# Designing a minibinder for the strand face of an enterobacterial adhesin-like protein

The site on this outer membrane adhesin-like protein from Enterobacteriaceae is mostly β-strand, with nonpolar side chains lying among polar and acidic ones. A binder has to cover the former while replacing the hydrogen bonds to water that it takes from the latter. All structures and binding changes here are computed predictions, not laboratory measurements.

Target sequence: MGDKQGPVGPGDTTDDQSPTLSGEAEPGSVVDIYDNDEKIGSVIVDDEGKWSYTPDTPLAKGDHEITTTVTDPSGNTSEPSPGISFTVDPDPNQGDRG

Starting minibinder, 83 residues: SPIDALKAAGYTPQPIKFKGLDLVMAGDNLFALHNDKLYYADPETKKIKEVKPGEYSKLKQKRTPKQNIERIKLFKKLLKKLQ

The binder meets the site with three strands, nearby loops and helix 3. Each trial makes substitutions in the reference, the best design so far, and is compared with it.

## Strand 1 and helix 3

Trial 1 is Q14E, in strand 1, where the glutamine hydrogen-bonds to the backbone of target T54. The variant scores far below the reference and has no reliable bound arrangement. Glutamate cannot donate a hydrogen bond and brings negative charge to an acidic target, either of which may be responsible.

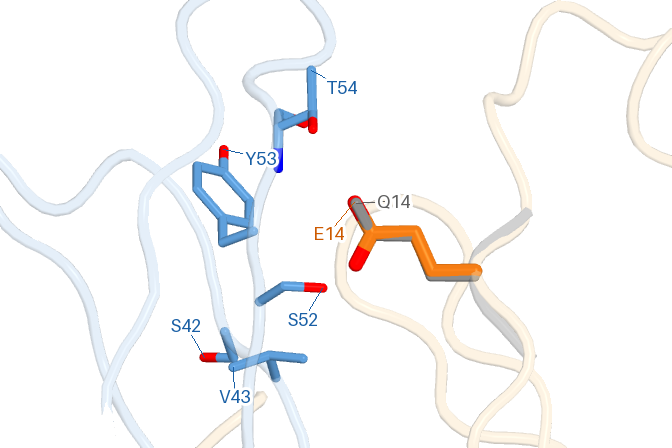
Q14E laid onto the earlier pose near target S52, Y53 and T54, with the old side chain gray, the new one orange and target residues blue. These views use one predicted model apiece and draw its polar contacts as dashes; the text counts only contacts that most of the models share.

Trial 2 combines K66R and N68Y in helix 3, where the old residues only graze target G75 and V30, respectively. The pair is predicted to bind more tightly and becomes the reference. Y68 lies against target V30, S42 and I44, while R66 finds no steady partner. Binder Q14 gains hydrogen bonds to target S52, and binder L30 eases off target I44. Burial by the aromatic ring is the likelier benefit, though neither substitution is tested alone.

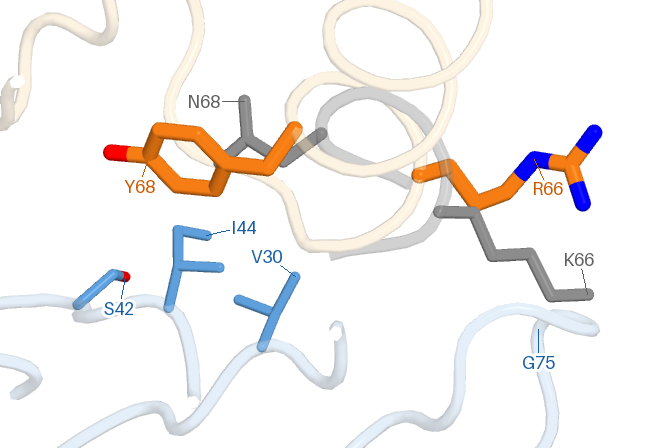
N68Y and K66R with target V30, S42, I44 and G75.

Trial 3 pairs I16L with K19R. In strand 1, I16 rests on target I44 and D46, and the loop residue K19 bonds through its backbone to target D47. This design scores below the reference. Both positions keep their partners, although binder Q14 loses a bond to target S52. Leucine may suit the strand less well than β-branched isoleucine, but the contacts do not settle the cause.

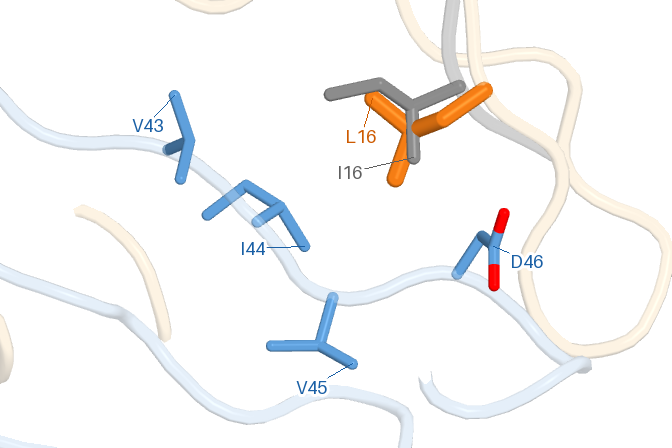
I16L with target V43, I44, V45 and D46.

Trial 4 makes F18M and I69Q. F18, in strand 1, covers target P27 and G28, while I69, in helix 3, meets target P73. Predicted binding is weaker. M18 shifts to target D47, and Q69 touches target V30 and bonds to the backbone of target T71 and D72. Both proline contacts are gone, and the new hydrogen bonds apparently do not compensate.

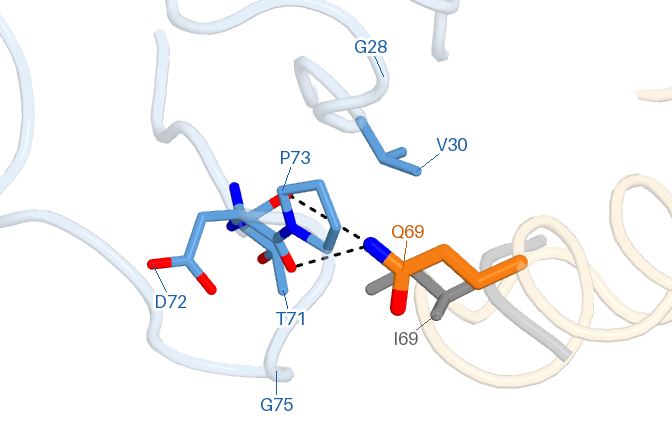
I69Q with target V30, T71, D72 and P73.

## The helix face and the central sheet

Trial 5 introduces D28S and P65L. The loop residue D28 brushes target I40, G41, S42 and D56, and P65, in helix 3, sits on target V30 and T71. The result falls far below the reference. S28 bonds to the backbone of target S42, L65 adds target G75, and binder Y11 and T12 gain contacts. However, binder I69 and I72 leave target P73 and I44, and Q14 loses its bond to the target S52 backbone. The binder seems to shift at the expense of its helix packing.

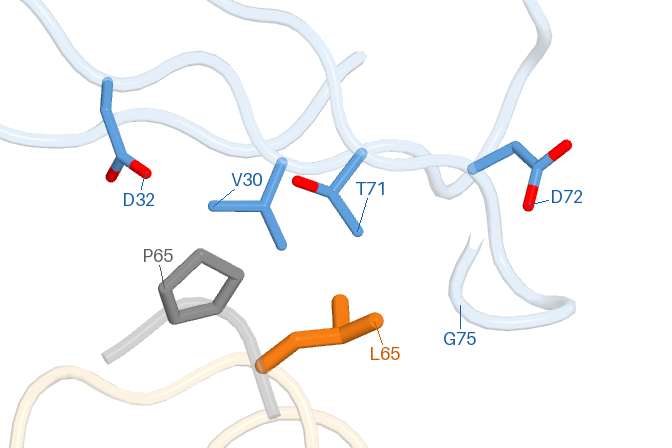
P65L with target V30, T71 and G75.

Trial 6 tests I69R alone, at the helix contact with target P73. It scores below the reference. Arginine still reaches the proline but forms no salt bridge, so its charge may be partly buried with nothing gained in return.

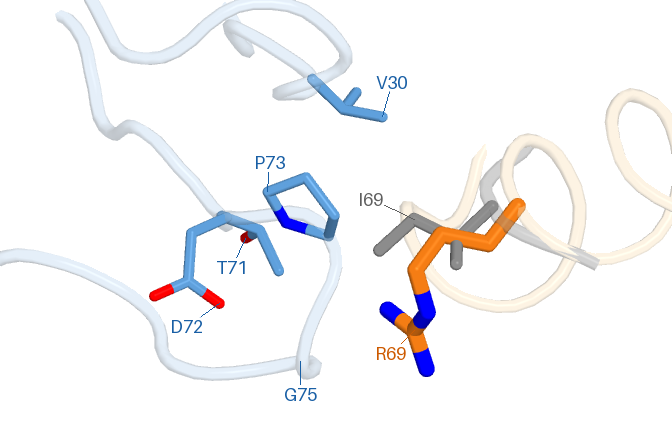
I69R with target V30, D72 and P73.

Trial 7 brings together D28N, P65K and Y68Q. D28 lies at the rim, P65 on target V30 and T71, and Y68 on target V30, S42 and I44. The design is predicted to bind far more weakly, and its placement is uncertain. Swapping both rings over target V30 for flexible polar side chains plausibly undoes that patch.

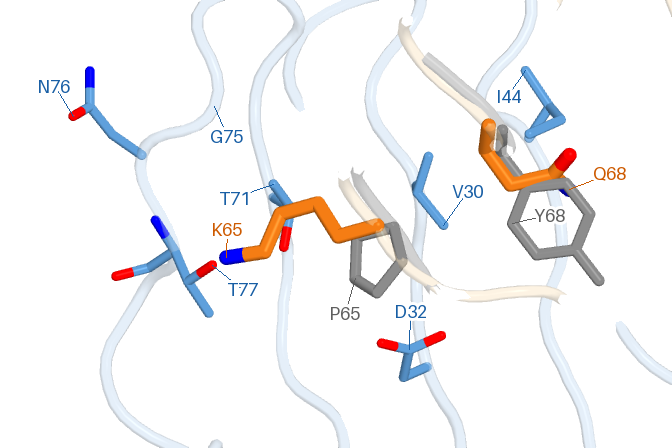
P65K and Y68Q laid onto the earlier pose near target V30, I44 and T71.

Trial 8 consists of I16M, K17R and L23Y. I16 touches target I44 and D46, K17 pairs backbone to backbone with target D47, and L23, in strand 2, skims target I44. The variant scores far below the reference, with no dependable pose. Longer or bulkier side chains may crowd the area around target I44, but the three effects cannot be separated.

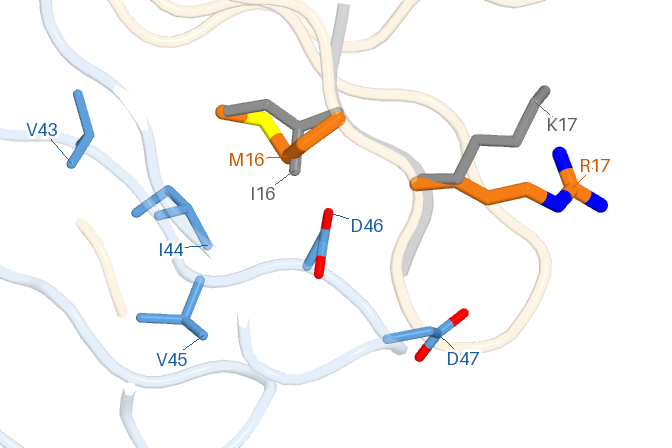
I16M and K17R with target I44, D46 and D47.

## The two prolines and the loop beside target K39

Trial 9 is F18L, where the phenyl ring covers target P27 and G28. The variant scores level with the reference and is not carried forward. Leucine keeps both contacts, suggesting that this patch needs no aromatic ring. Binder Q14 again loses a bond to target S52, so that loss alone is a poor explanation for a drop.

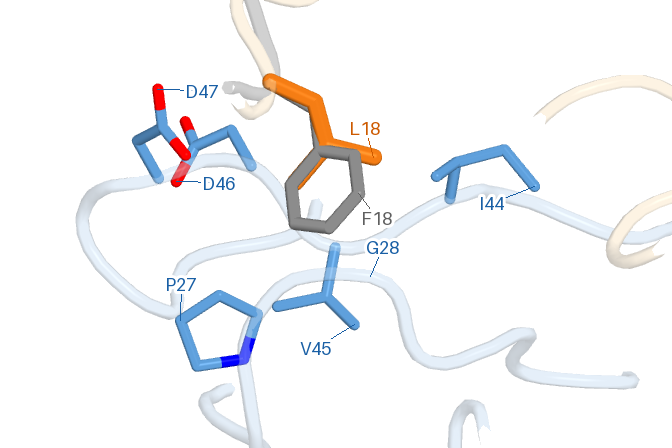
F18L with target P27, G28 and D47.

Trial 10 joins L23W and R63H. L23 lightly touches target I44, and the loop residue R63 bonds through its backbone to target K39, close to a like charge. Predicted binding is much weaker. W23 has no stable contact and H63 only grazes target K39, while binder T12 gains contacts with target T54 and D56 and Q14 loses a bond to target S52. Tryptophan may be too large here, or the lost backbone bond may outweigh any relief from repulsion.

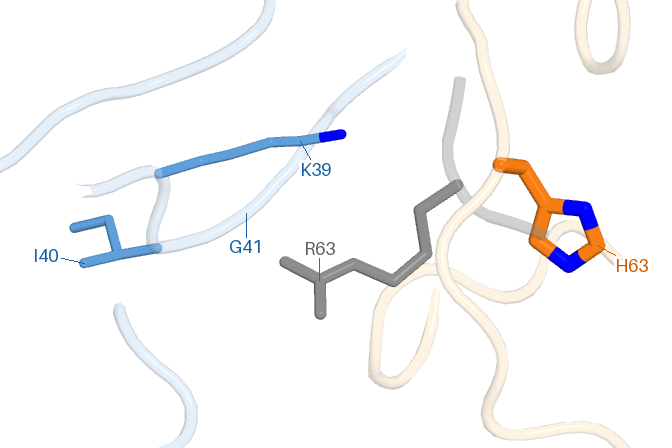
R63H with target K39, I40 and G41.

Trial 11 makes I69L, again opposite target P73. Predicted binding is essentially unchanged, and the reference stands. Leucine touches both target P73 and V30. Set beside the glutamine and arginine variants, this suggests that nonpolar character matters more here than exact branching.

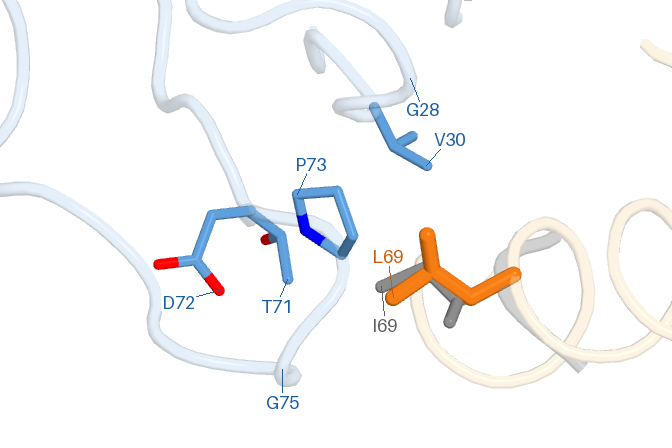
I69L with target V30 and P73.

Trial 12 combines F18Y, R63Y and P65Q. The old residues meet target P27 and G28, the target's K39, and target V30 and T71, respectively. The combination scores below the reference. All those contacts persist, and Q65 adds a hydrogen bond to target D32. The contacts do not explain the loss, though burying new polar groups or giving up proline's rigidity could contribute.

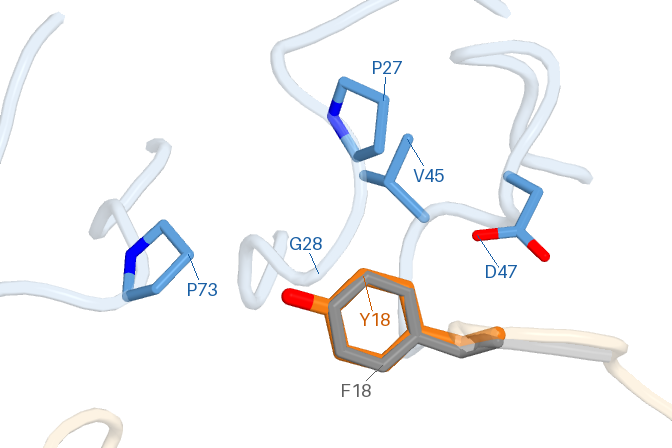
F18Y with target P27, G28 and D47.

Trial 13 is D28A, in the loop that brushes target I40, G41, S42 and D56. It scores about the same as the reference and is set aside. Alanine makes no lasting contact, so the aspartate probably contributes little on balance.

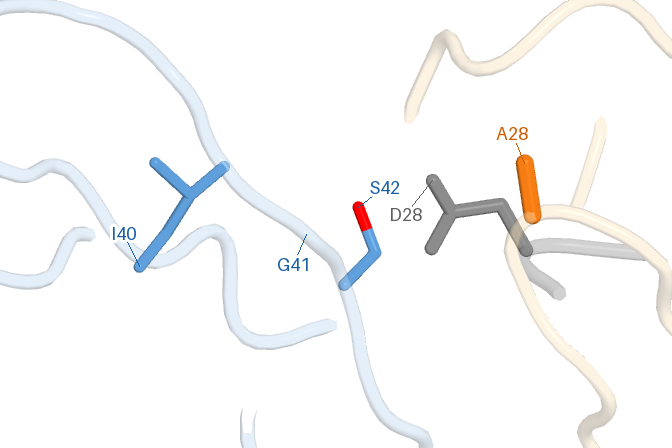
D28A with target I40, G41 and S42.

Trial 14 makes F18L, L30V and R63Y. F18 covers target P27 and G28, binder L30 in strand 3 just reaches target I44, and R63 bonds to target K39. The design scores above the reference and replaces it, carrying all three forward. L18 and Y63 keep their predecessors' contacts. Binder V30 and L23 now rest on target I44 as Y68 leaves it, and binder M25 gains target V43. Since F18L alone is neutral, the gain may come from valine's fit in the sheet, removal of the positive charge beside target K39, or both.

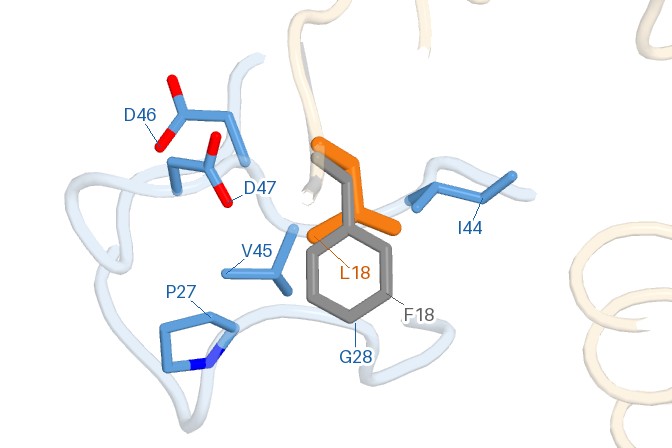
F18L with target P27, G28 and I44.

## The edge along target P27 and D47

Trial 15 tests L18Q, where leucine lies on target P27 and G28. The variant is predicted to bind more weakly. Glutamine keeps only the glycine contact, although binder I69 picks up target V30. An amide is probably a poor cover for the nonpolar proline ring.

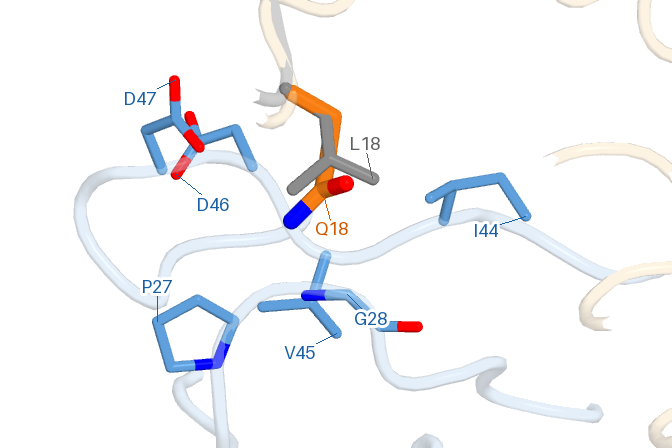
L18Q with target P27 and G28.

Trial 16 introduces T12Y, I16M and L18N. The loop residue T12 grazes target D56, I16 meets target I44 and D46, and L18 covers target P27 and G28. The design lands far below the reference, and no trustworthy complex emerges. A short polar residue at 18 fits the preceding result, but I16M also appears in trial 8, and T12Y is never isolated.

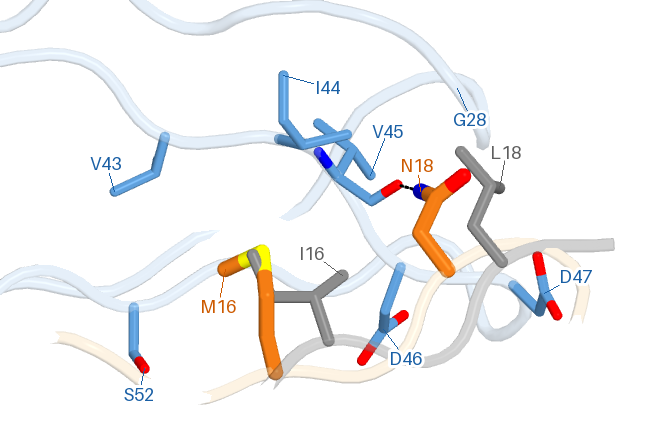
L18N and I16M with target G28, I44 and D46.

Trial 17 combines K17R, K19T and D28I. Both lysines bond through their backbones to target D47, and D28 skims target G41. Predicted binding is far weaker, and the binder's position is unresolved. Side chains can alter the backbone shape that such bonds require, but which substitution does the damage is unknown.

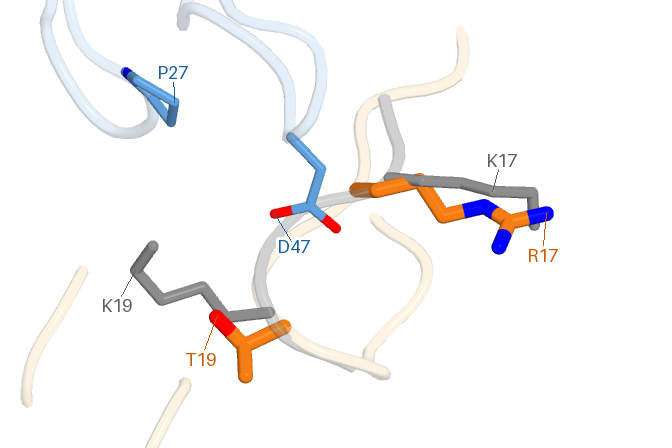
K17R and K19T laid onto the earlier pose near target P27 and D47.

## Helix 3 near target I44

Trial 18 is I72S, at a helix residue that presses on target I44. This single substitution scores far below the reference. Serine makes no steady contact, and binder L23, Y63 and Q14 lose interactions with target I44, K39 and S52, respectively. The isoleucine probably holds together a nonpolar cluster that seats the wider interface.

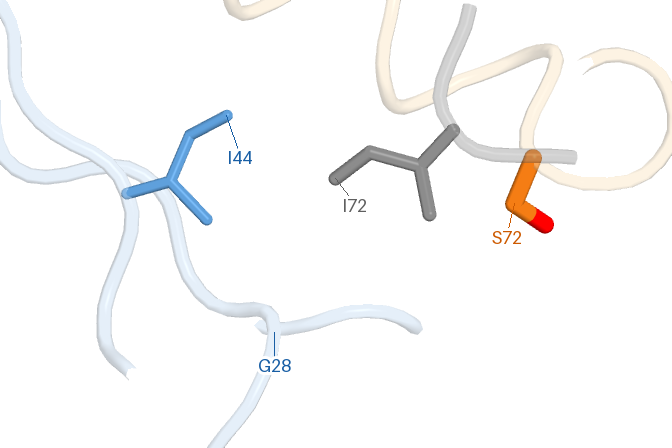
I72S with target G28 and I44.

Trial 19 makes R71Q, at a helix position with no consistent target contact. The variant is predicted to bind more tightly and becomes the reference. Glutamine has no steady partner either, but binder P65 gains contact with target D32. The effect appears indirect, and the contacts do not establish its cause.

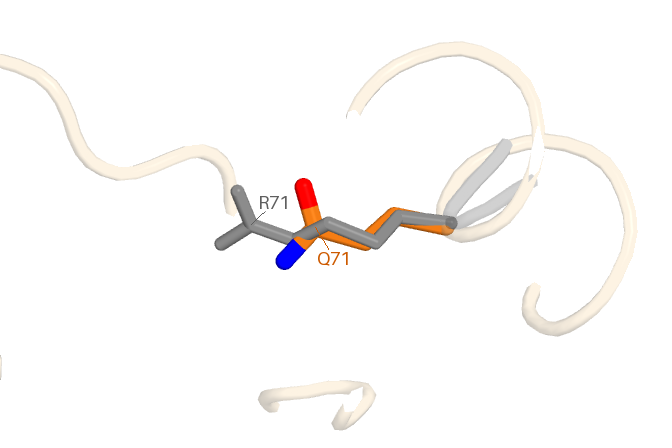
R71Q, with no target residue close enough to be drawn.

## The interface as a whole

The best design comes from trial 19 and carries F18L, L30V, R63Y, K66R, N68Y and R71Q. It scores far above the start, with a confidently predicted interface in which R66 also bonds to the backbone of target G75.

Final sequence: SPIDALKAAGYTPQPIKLKGLDLVMAGDNVFALHNDKLYYADPETKKIKEVKPGEYSKLKQKYTPRQYIEQIKLFKKLLKKLQ

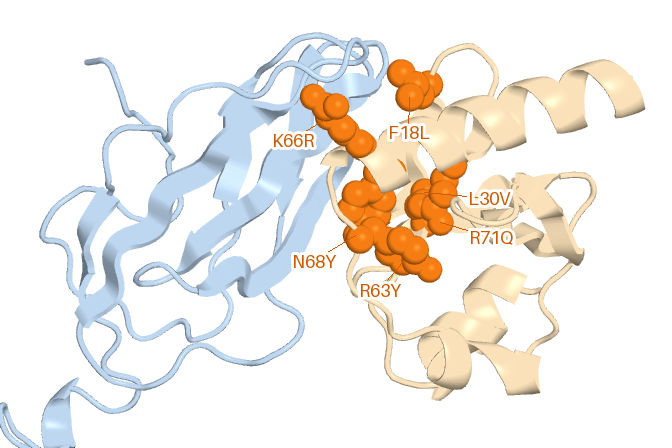
The final complex, with the target pale blue, the binder pale orange and side chains that differ from the start as orange spheres.

The predictions favor aliphatic packing around target I44, supplied by binder I16, L23, M25, V30 and especially I72. The target's prolines call for nonpolar cover: leucine or phenylalanine at binder position 18 for P27, and isoleucine or leucine at 69 for P73. Binder P65 and Y68 cover target V30. Around these patches, the favored design has a neutral amide at 14 facing target S52, backbone bonds from 17 and 19 to target D47, and an uncharged tyrosine at 63 whose backbone bonds to target K39.

The predictions argue against glutamate at binder position 14, serine at 72, glutamine at 18 and arginine at 69. Large aromatics at 23 and replacements for I16 or P65 also fare poorly, though only in combinations. New hydrogen bonds do not appear to make up for lost nonpolar packing on this surface.